Designing a minibinder against a NERD domain-containing protein

The binder covered a surface of a NERD domain-containing protein from Streptomycetaceae made of an exposed strand, the loop after it, and neighbouring helices and loops. All structures and binding effects here were inferred by computation, not observed.

Target sequence: MGESATLERLQTSGYTNITREVRFKNSQGDVFRADFVAQDPSGNWVAVEVKTGRGASLTDNQRLGYAELGHGGAILNTSRLPGLKKGSNVTMKVEVDLWHCPDCGP

Starting binder sequence: MKVEAKFFDGKWHIRILDEETGILTNAVLDPDTGEISPQPPGFDNLKNSGEVPISREEAVEIVKAFISQ

A model of the two together, with the target as the first chain:
């Protein structure tokens, strides 16, 4: 539900090079994964994390990784992003797509 | 945290920036159903409109509960 809806939002909002399940390494060498990475209409890379349901929070590993990705950079652990090299230090905005459906049950 | 919220077309449009991490959450809250979806199109151009069914503070706290640890 949430990931498919986020994909549709990115597609209809003019994002390009939408890539799923992009992995990075944080400063401690631990891998963390963004649900999506895409270029916004201006060409800037953005990482998008999809959260559904009440209490769906980032893990400690994700929080560290995303904080670094947005400020000092994280190590890209994939070659699937055009123009970016695996192993390079990259910095990009991190957004959370929050989806909650009260009628879907616990 | 830096919070902006606007009520438009029957829904709360809320932007929350976590200043410690730089993570940005854009959320649209339906105050009648509690449904939340991510919708950032044209937030800067939105104008507050209509009577609110819940306060700005209540709406912000609902969204914050979903983005916190």
């Amino acid at each position: 539900m949430g990931e498919s809806a986020t994909l549709e939002r990115l597609q209809t909002s003019g994002y390009t090079n939408i890539t799923r399940e992009v992995r990075f390494k944080n400063s401690q060498g631990d891998v963390f994964r963004a649900d999506f990475v895409a270029q916004d209409p201006s060409g800037n890379w953005v990482a998008v994390e999809v959260k559904t349901g009440r209490g769906a929070s980032l893990t400690d590993n994700q929080r560290l990784g995303y904080a670094e990705l947005g400020h000092g950079g994280a190590i890209l652990n994939t070659s699937r992003l055009p123009g970016l090299k695996k192993g390079s230090n990259v910095t990009m905005k991190v957004e959370v797509d929050l989806w909650h459906c009260p009628d879907c049950g616990p | 945290m830096k919070v902006e919220a606007k009520f438009f077309d029957g829904k709360w449009h809320i932007r929350i920036l976590d200043e410690e991490t730089g993570i940005l959450t854009n959320a649209v809250l339906d105050p009648d159903t509690g449904e939340i979806s991510p919708q950032p199109p044209g937030f800067d151009n939105l104008k507050n409109s209509g009577e609110v069914p819940i306060s700005r503070e209540e709406a912000v706290e609902i969204v914050k509960a979903f983005i916190s640890q």

The target strand ran from V94 to H100, and the binder's third and fourth strands formed backbone hydrogen bonds with it. Mutations always refer to the binder. Each mutant was built on and compared with the best design so far, the incumbent.

Carrying N26L+P40V, the binder was predicted to bind about as strongly as the incumbent. On the third strand, N26 had only grazed target V96, whereas leucine lay against E95 and made backbone hydrogen bonds to V96 and L98. Loop position 40 lost its contact with target R9, so gain and loss may have cancelled.

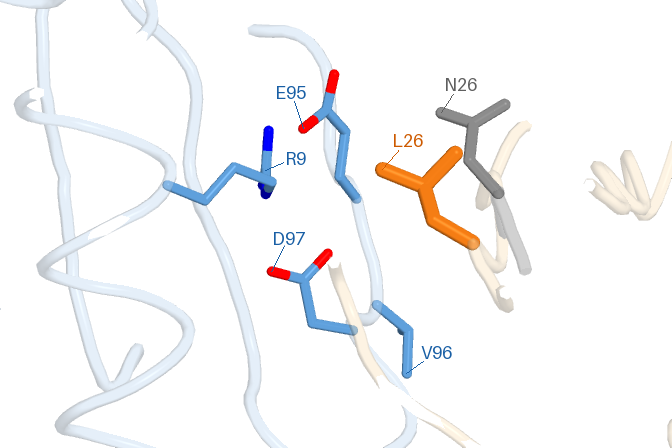
N26L near target R9, E95, V96 and D97, with the old side chain gray, the new one orange and target residues blue. Throughout, dashed lines are the polar contacts of just the one model drawn; the discussion ignores those that don't recur across predictions.

Introducing I23L+P38E+I67A lowered predicted affinity. I23 had nestled against target Y66, V94 and V96, P38 against D97 and W99, and helix residue I67 had brushed L98. The mutant could not be placed reliably, though a glutamate beside the acidic D97 was a plausible liability.

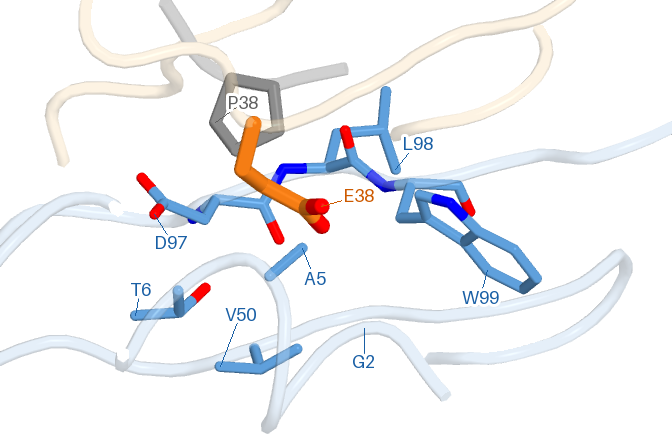
P38E near target A5, T6, D97, L98 and W99.

Incorporating E35R+P38A left expected affinity about the same. On the fourth strand, arginine replaced a marginal glutamate, reaching target C101 and forming a salt bridge with D103. Alanine kept target D97 but lost W99, while binder N26 gained hydrogen bonds to the target strand. The added contacts brought no net benefit.

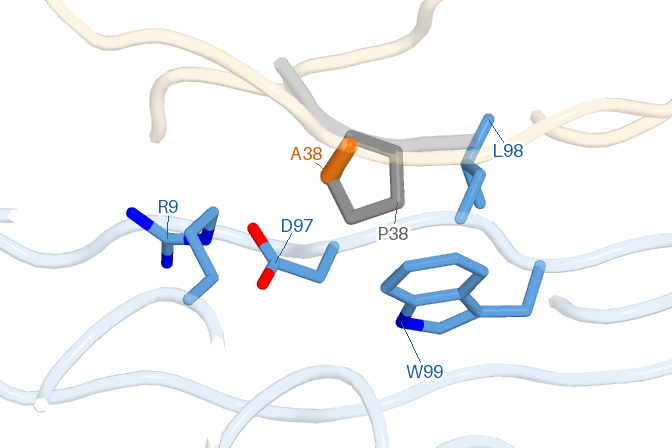
P38A near target R9, D97, L98 and W99.

D18L+I23T+P38L+S68N was judged a probable worse binder, with no dependable bound structure. Leucine could not reproduce the salt bridge from binder D18 to target R63, and threonine put a hydroxyl into a hydrophobic patch. Either might have hurt, as might replacing P38; S68 had made no lasting contact.

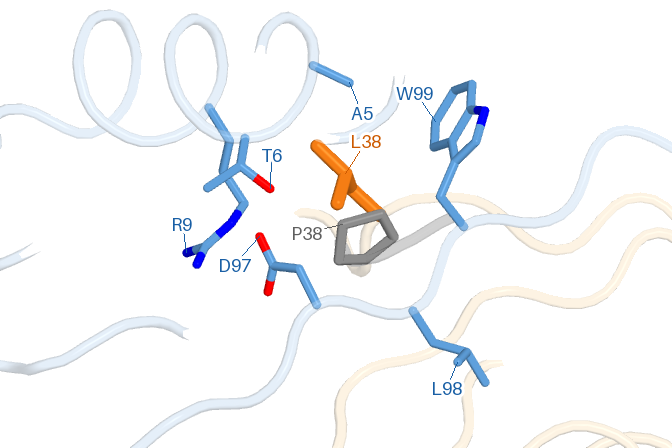
P38L near target R9, D97, L98 and W99.

With E35R+Q69A, the modelled interaction roughly matched the incumbent's. This time the arginine only skimmed target H100, C101 and P102, so its salt bridge appeared unreliable. The binder's terminal residue stayed at the fringe of target S57.

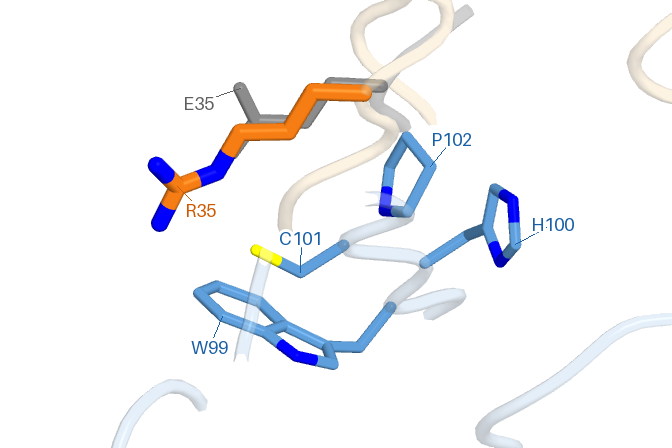
E35R near target W99, H100, C101 and P102.

Introducing T21M+I23Y+L24M+E35K reduced computed affinity and left the binding mode uncertain. Loop residue T21 had rested on target A67, and L24 had paired its backbone with V94 and V96. Larger side chains at both 21 and 23 may have crowded the target helix, but neither was tested alone.

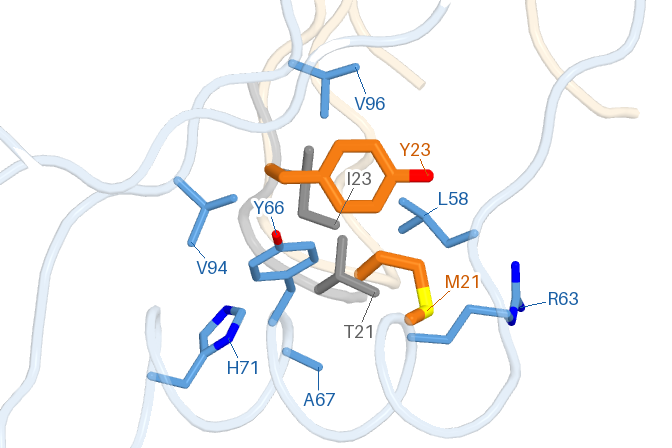
I23Y and T21M near target R63, Y66, A67, V94 and V96.

Incorporating D18A+I36T was predicted to weaken binding, and no trustworthy complex emerged. Alanine removed the charge facing target R63. I36 had covered target L98 and H100 and bonded to the H100 backbone; the smaller, more polar threonine probably suited that surface less well.

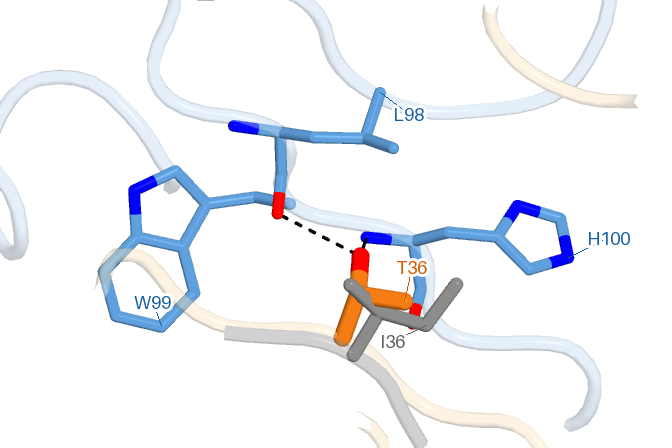
I36T near target L98, W99 and H100.

For I23L+S37A, the prediction was a probably neutral change. Leucine retained target Y66, V94 and V96, and alanine still met W99, although binder T21 slipped off target A67. This suggested that P38E or I67A had been the larger problem when I23L was tried earlier.

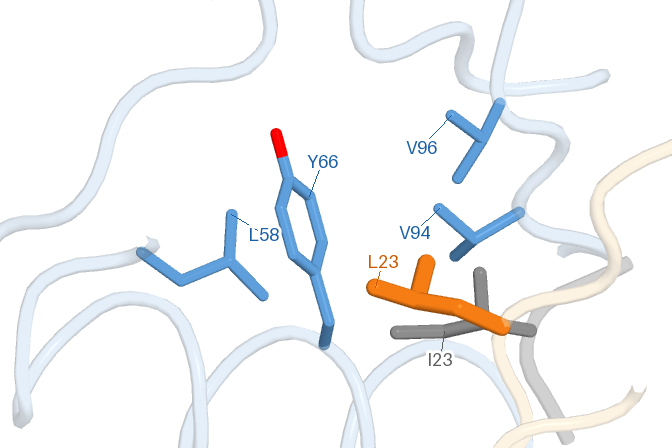
I23L near target L58, Y66, V94 and V96.

Carrying I23A+N26M+I67M, the binder formed a stronger predicted interaction and became the new incumbent. Alanine kept only target V94. M26 lay along target E95 with a backbone hydrogen bond to V96, and M67 reached from the helix onto L98. A smaller residue at 23 may have let the strands settle together, though the credit belonged to the combination.

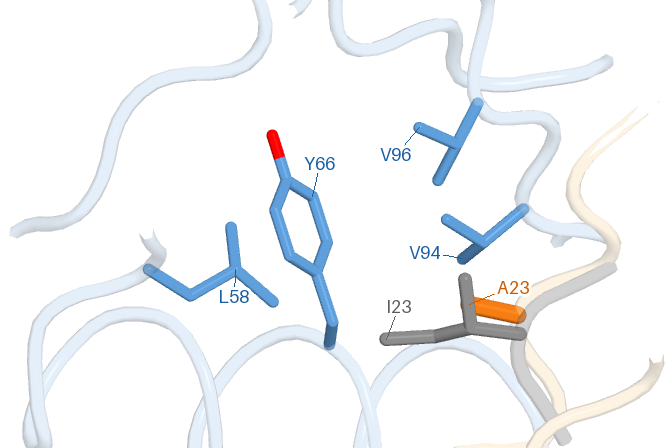
I23A near target L58, Y66, V94 and V96.

Introducing A23L+T25V lowered modelled affinity. Leucine regained target Y66 and V96, and valine added V96 to threonine's contact with L98. Elsewhere, binder E20 lost its salt bridge to target R63, T21 left target A67, and M67 left L98. Added bulk here seemed to cost contacts around it.

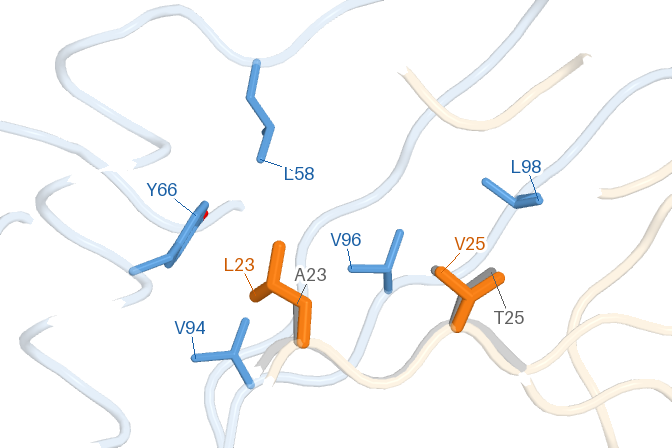
A23L and T25V near target Y66, V94, V96 and L98.

Incorporating D18N+V63N sharply reduced expected affinity, leaving no credible placement. Asparagine kept aspartate's shape but lacked the charge to pair with target R63. Binder V63 had only brushed target L98, but a polar replacement could also have disturbed the packing of the binder's helix.

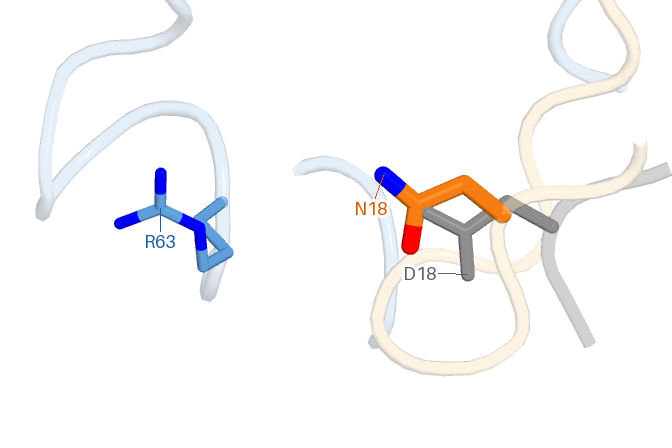
D18N near target R63.

T21Y+P38Q+P41T was predicted to be a far worse binder, and its position on the target was unresolved. T21 had touched target R63 and A67, P38 had fitted against A5, R9 and D97, and loop residue P41 had met S13. Losing two rigid prolines while enlarging residue 21 plausibly spoiled the fit.

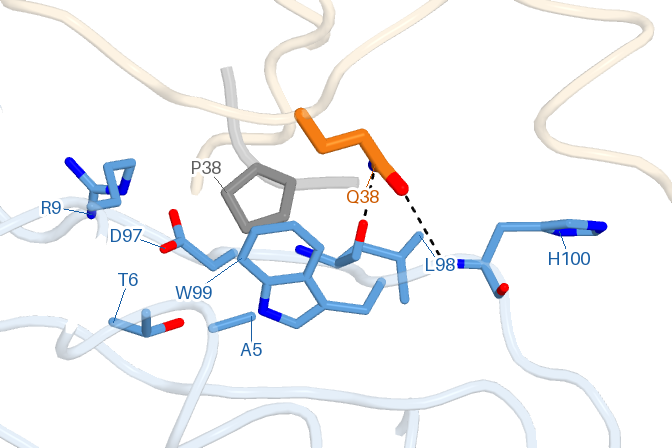
P38Q near target A5, R9, D97 and W99.

With E20Q+G22Q+G34S, the computed interaction was weaker than the incumbent's. Neutralizing loop residue E20 removed its salt bridge to target R63. Q22 gained contact with target H71, apparently too little to compensate, while S34 remained peripheral to H100 and P102.

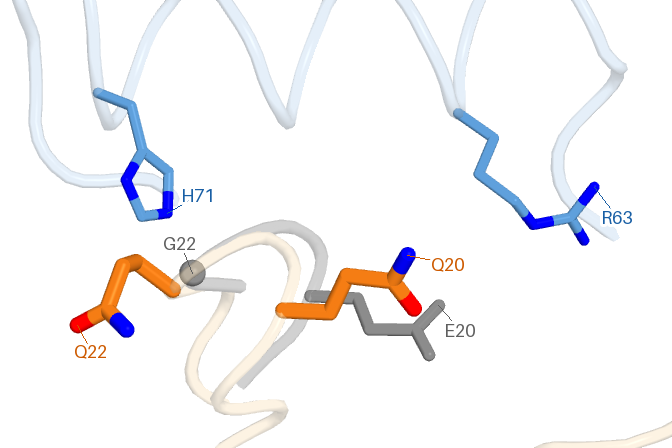
E20Q and G22Q near target R63 and H71.

Introducing D18K+L24M+G34S+F66T greatly lowered predicted affinity. Neither K18 nor E20 paired with target R63, consistent with repulsion between lysine and arginine. In the binder's helix, T66 touched target L98 and H100 but lost the phenylalanine's reach to G53. Contacts at 24 and 34 were unchanged.

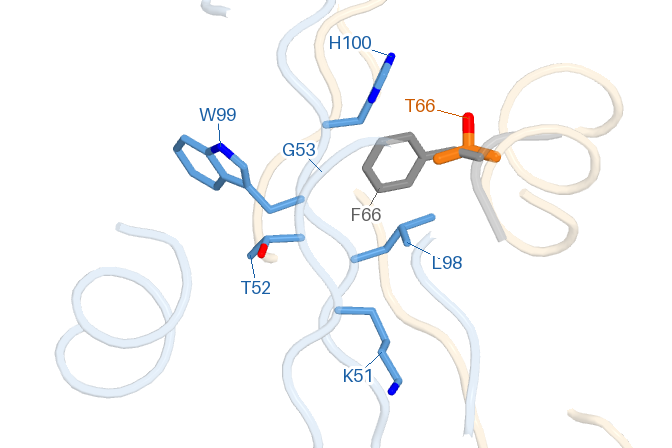
F66T near target T52, G53, L98 and H100.

Incorporating F7E+T21S+T25V+S37V cut modelled affinity steeply. The valines added contact with target V96 and W99, but serine loosened the hold on target R63 and A67, and the E20 salt bridge and the contact from M67 to target L98 disappeared. F7 lay outside the interface, so any harm from glutamate there was probably to the binder's fold.

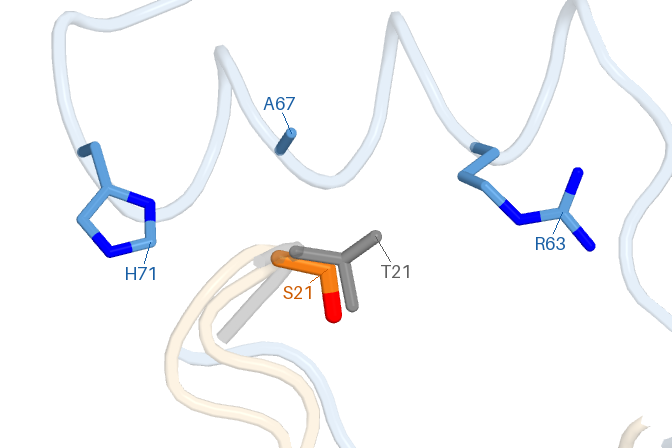
T21S near target R63, A67 and H71.

F8I+L24M+E35L+N48S was judged a probable better binder and became the incumbent. Leucine at 35 settled against target W99 and C101, nonpolar partners that glutamate had not engaged. M24 preserved the backbone pairing, and positions 8 and 48 stayed clear of the target. E35L was thus the likeliest contributor, though not isolated.

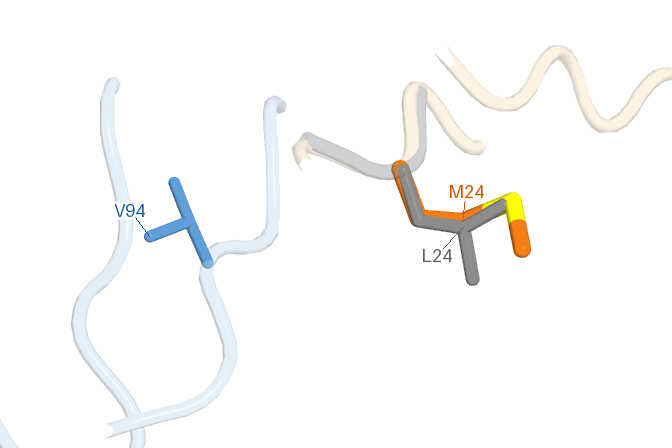
L24M near target V94.

Carrying M26E+L35R, the binder was expected to bind far more weakly. Glutamate lost the contact with target E95 and the backbone bond to V96, perhaps repelled by the acidic E95 and D97. Arginine bridged to target D103 but gave up W99. Binder P38 and P41 also lost target A5 and S13, respectively.

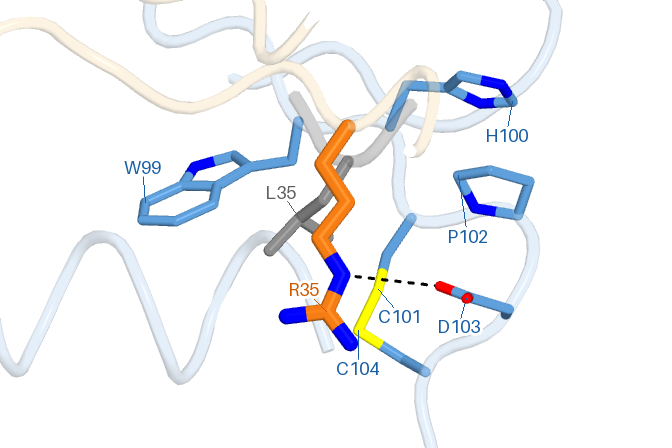
L35R near target W99, C101 and D103.

Introducing T25V+V63I raised predicted affinity, and the mutant replaced the incumbent. Valine exchanged threonine's hydroxyl for a methyl and spanned target V96 and L98. I63 still only brushed L98, but binder A27 and F66 gained contact with it, and F66 with target T52. T25V had also appeared in weaker mutants, so its effect probably depended on the accompanying mutations.

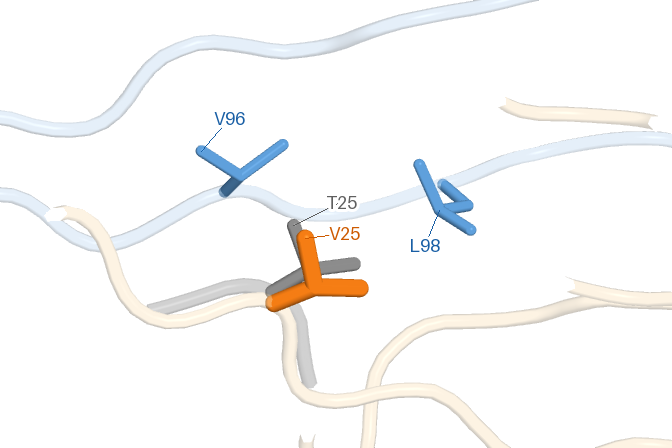
T25V near target V96 and L98.

This was the best design overall, predicted with a confident interface to bind far better than the start. It carried F8I+I23A+L24M+T25V+N26M+E35L+N48S+V63I+I67M.

Final binder sequence: MKVEAKFIDGKWHIRILDEETGAMVMAVLDPDTGLISPQPPGFDNLKSSGEVPISREEAVEIIKAFMSQ

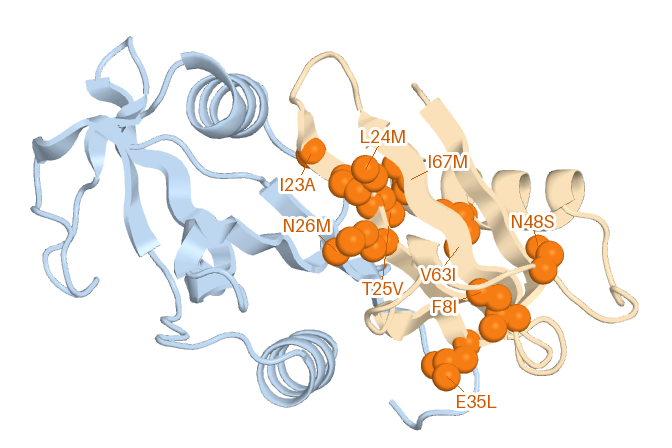
The final complex, with the target pale blue, the binder pale orange and side chains differing from the start as orange spheres.

The predictions favored a binder that paired its backbone with the target strand through positions 24, 26 and 36 and covered that strand with nonpolar side chains. Target L98 was the hub, met by binder V25, A27, I36, F66 and M67. Methionine suited position 26, and leucine suited position 35 beside target W99 and C101. Around this core, the favored design kept acidic D18 and E20 facing target R63, threonine at 21, a small residue at 23, and prolines at 38 and 41 against the target's first helix.

Because mutations always came in groups, the warnings are inferences. The predictions disfavored removing or reversing the charges facing target R63, placing acids near target E95 and D97, enlarging position 21, and putting polar residues at binder positions 36, 63 or 66. A salt bridge to target D103 brought no evident gain.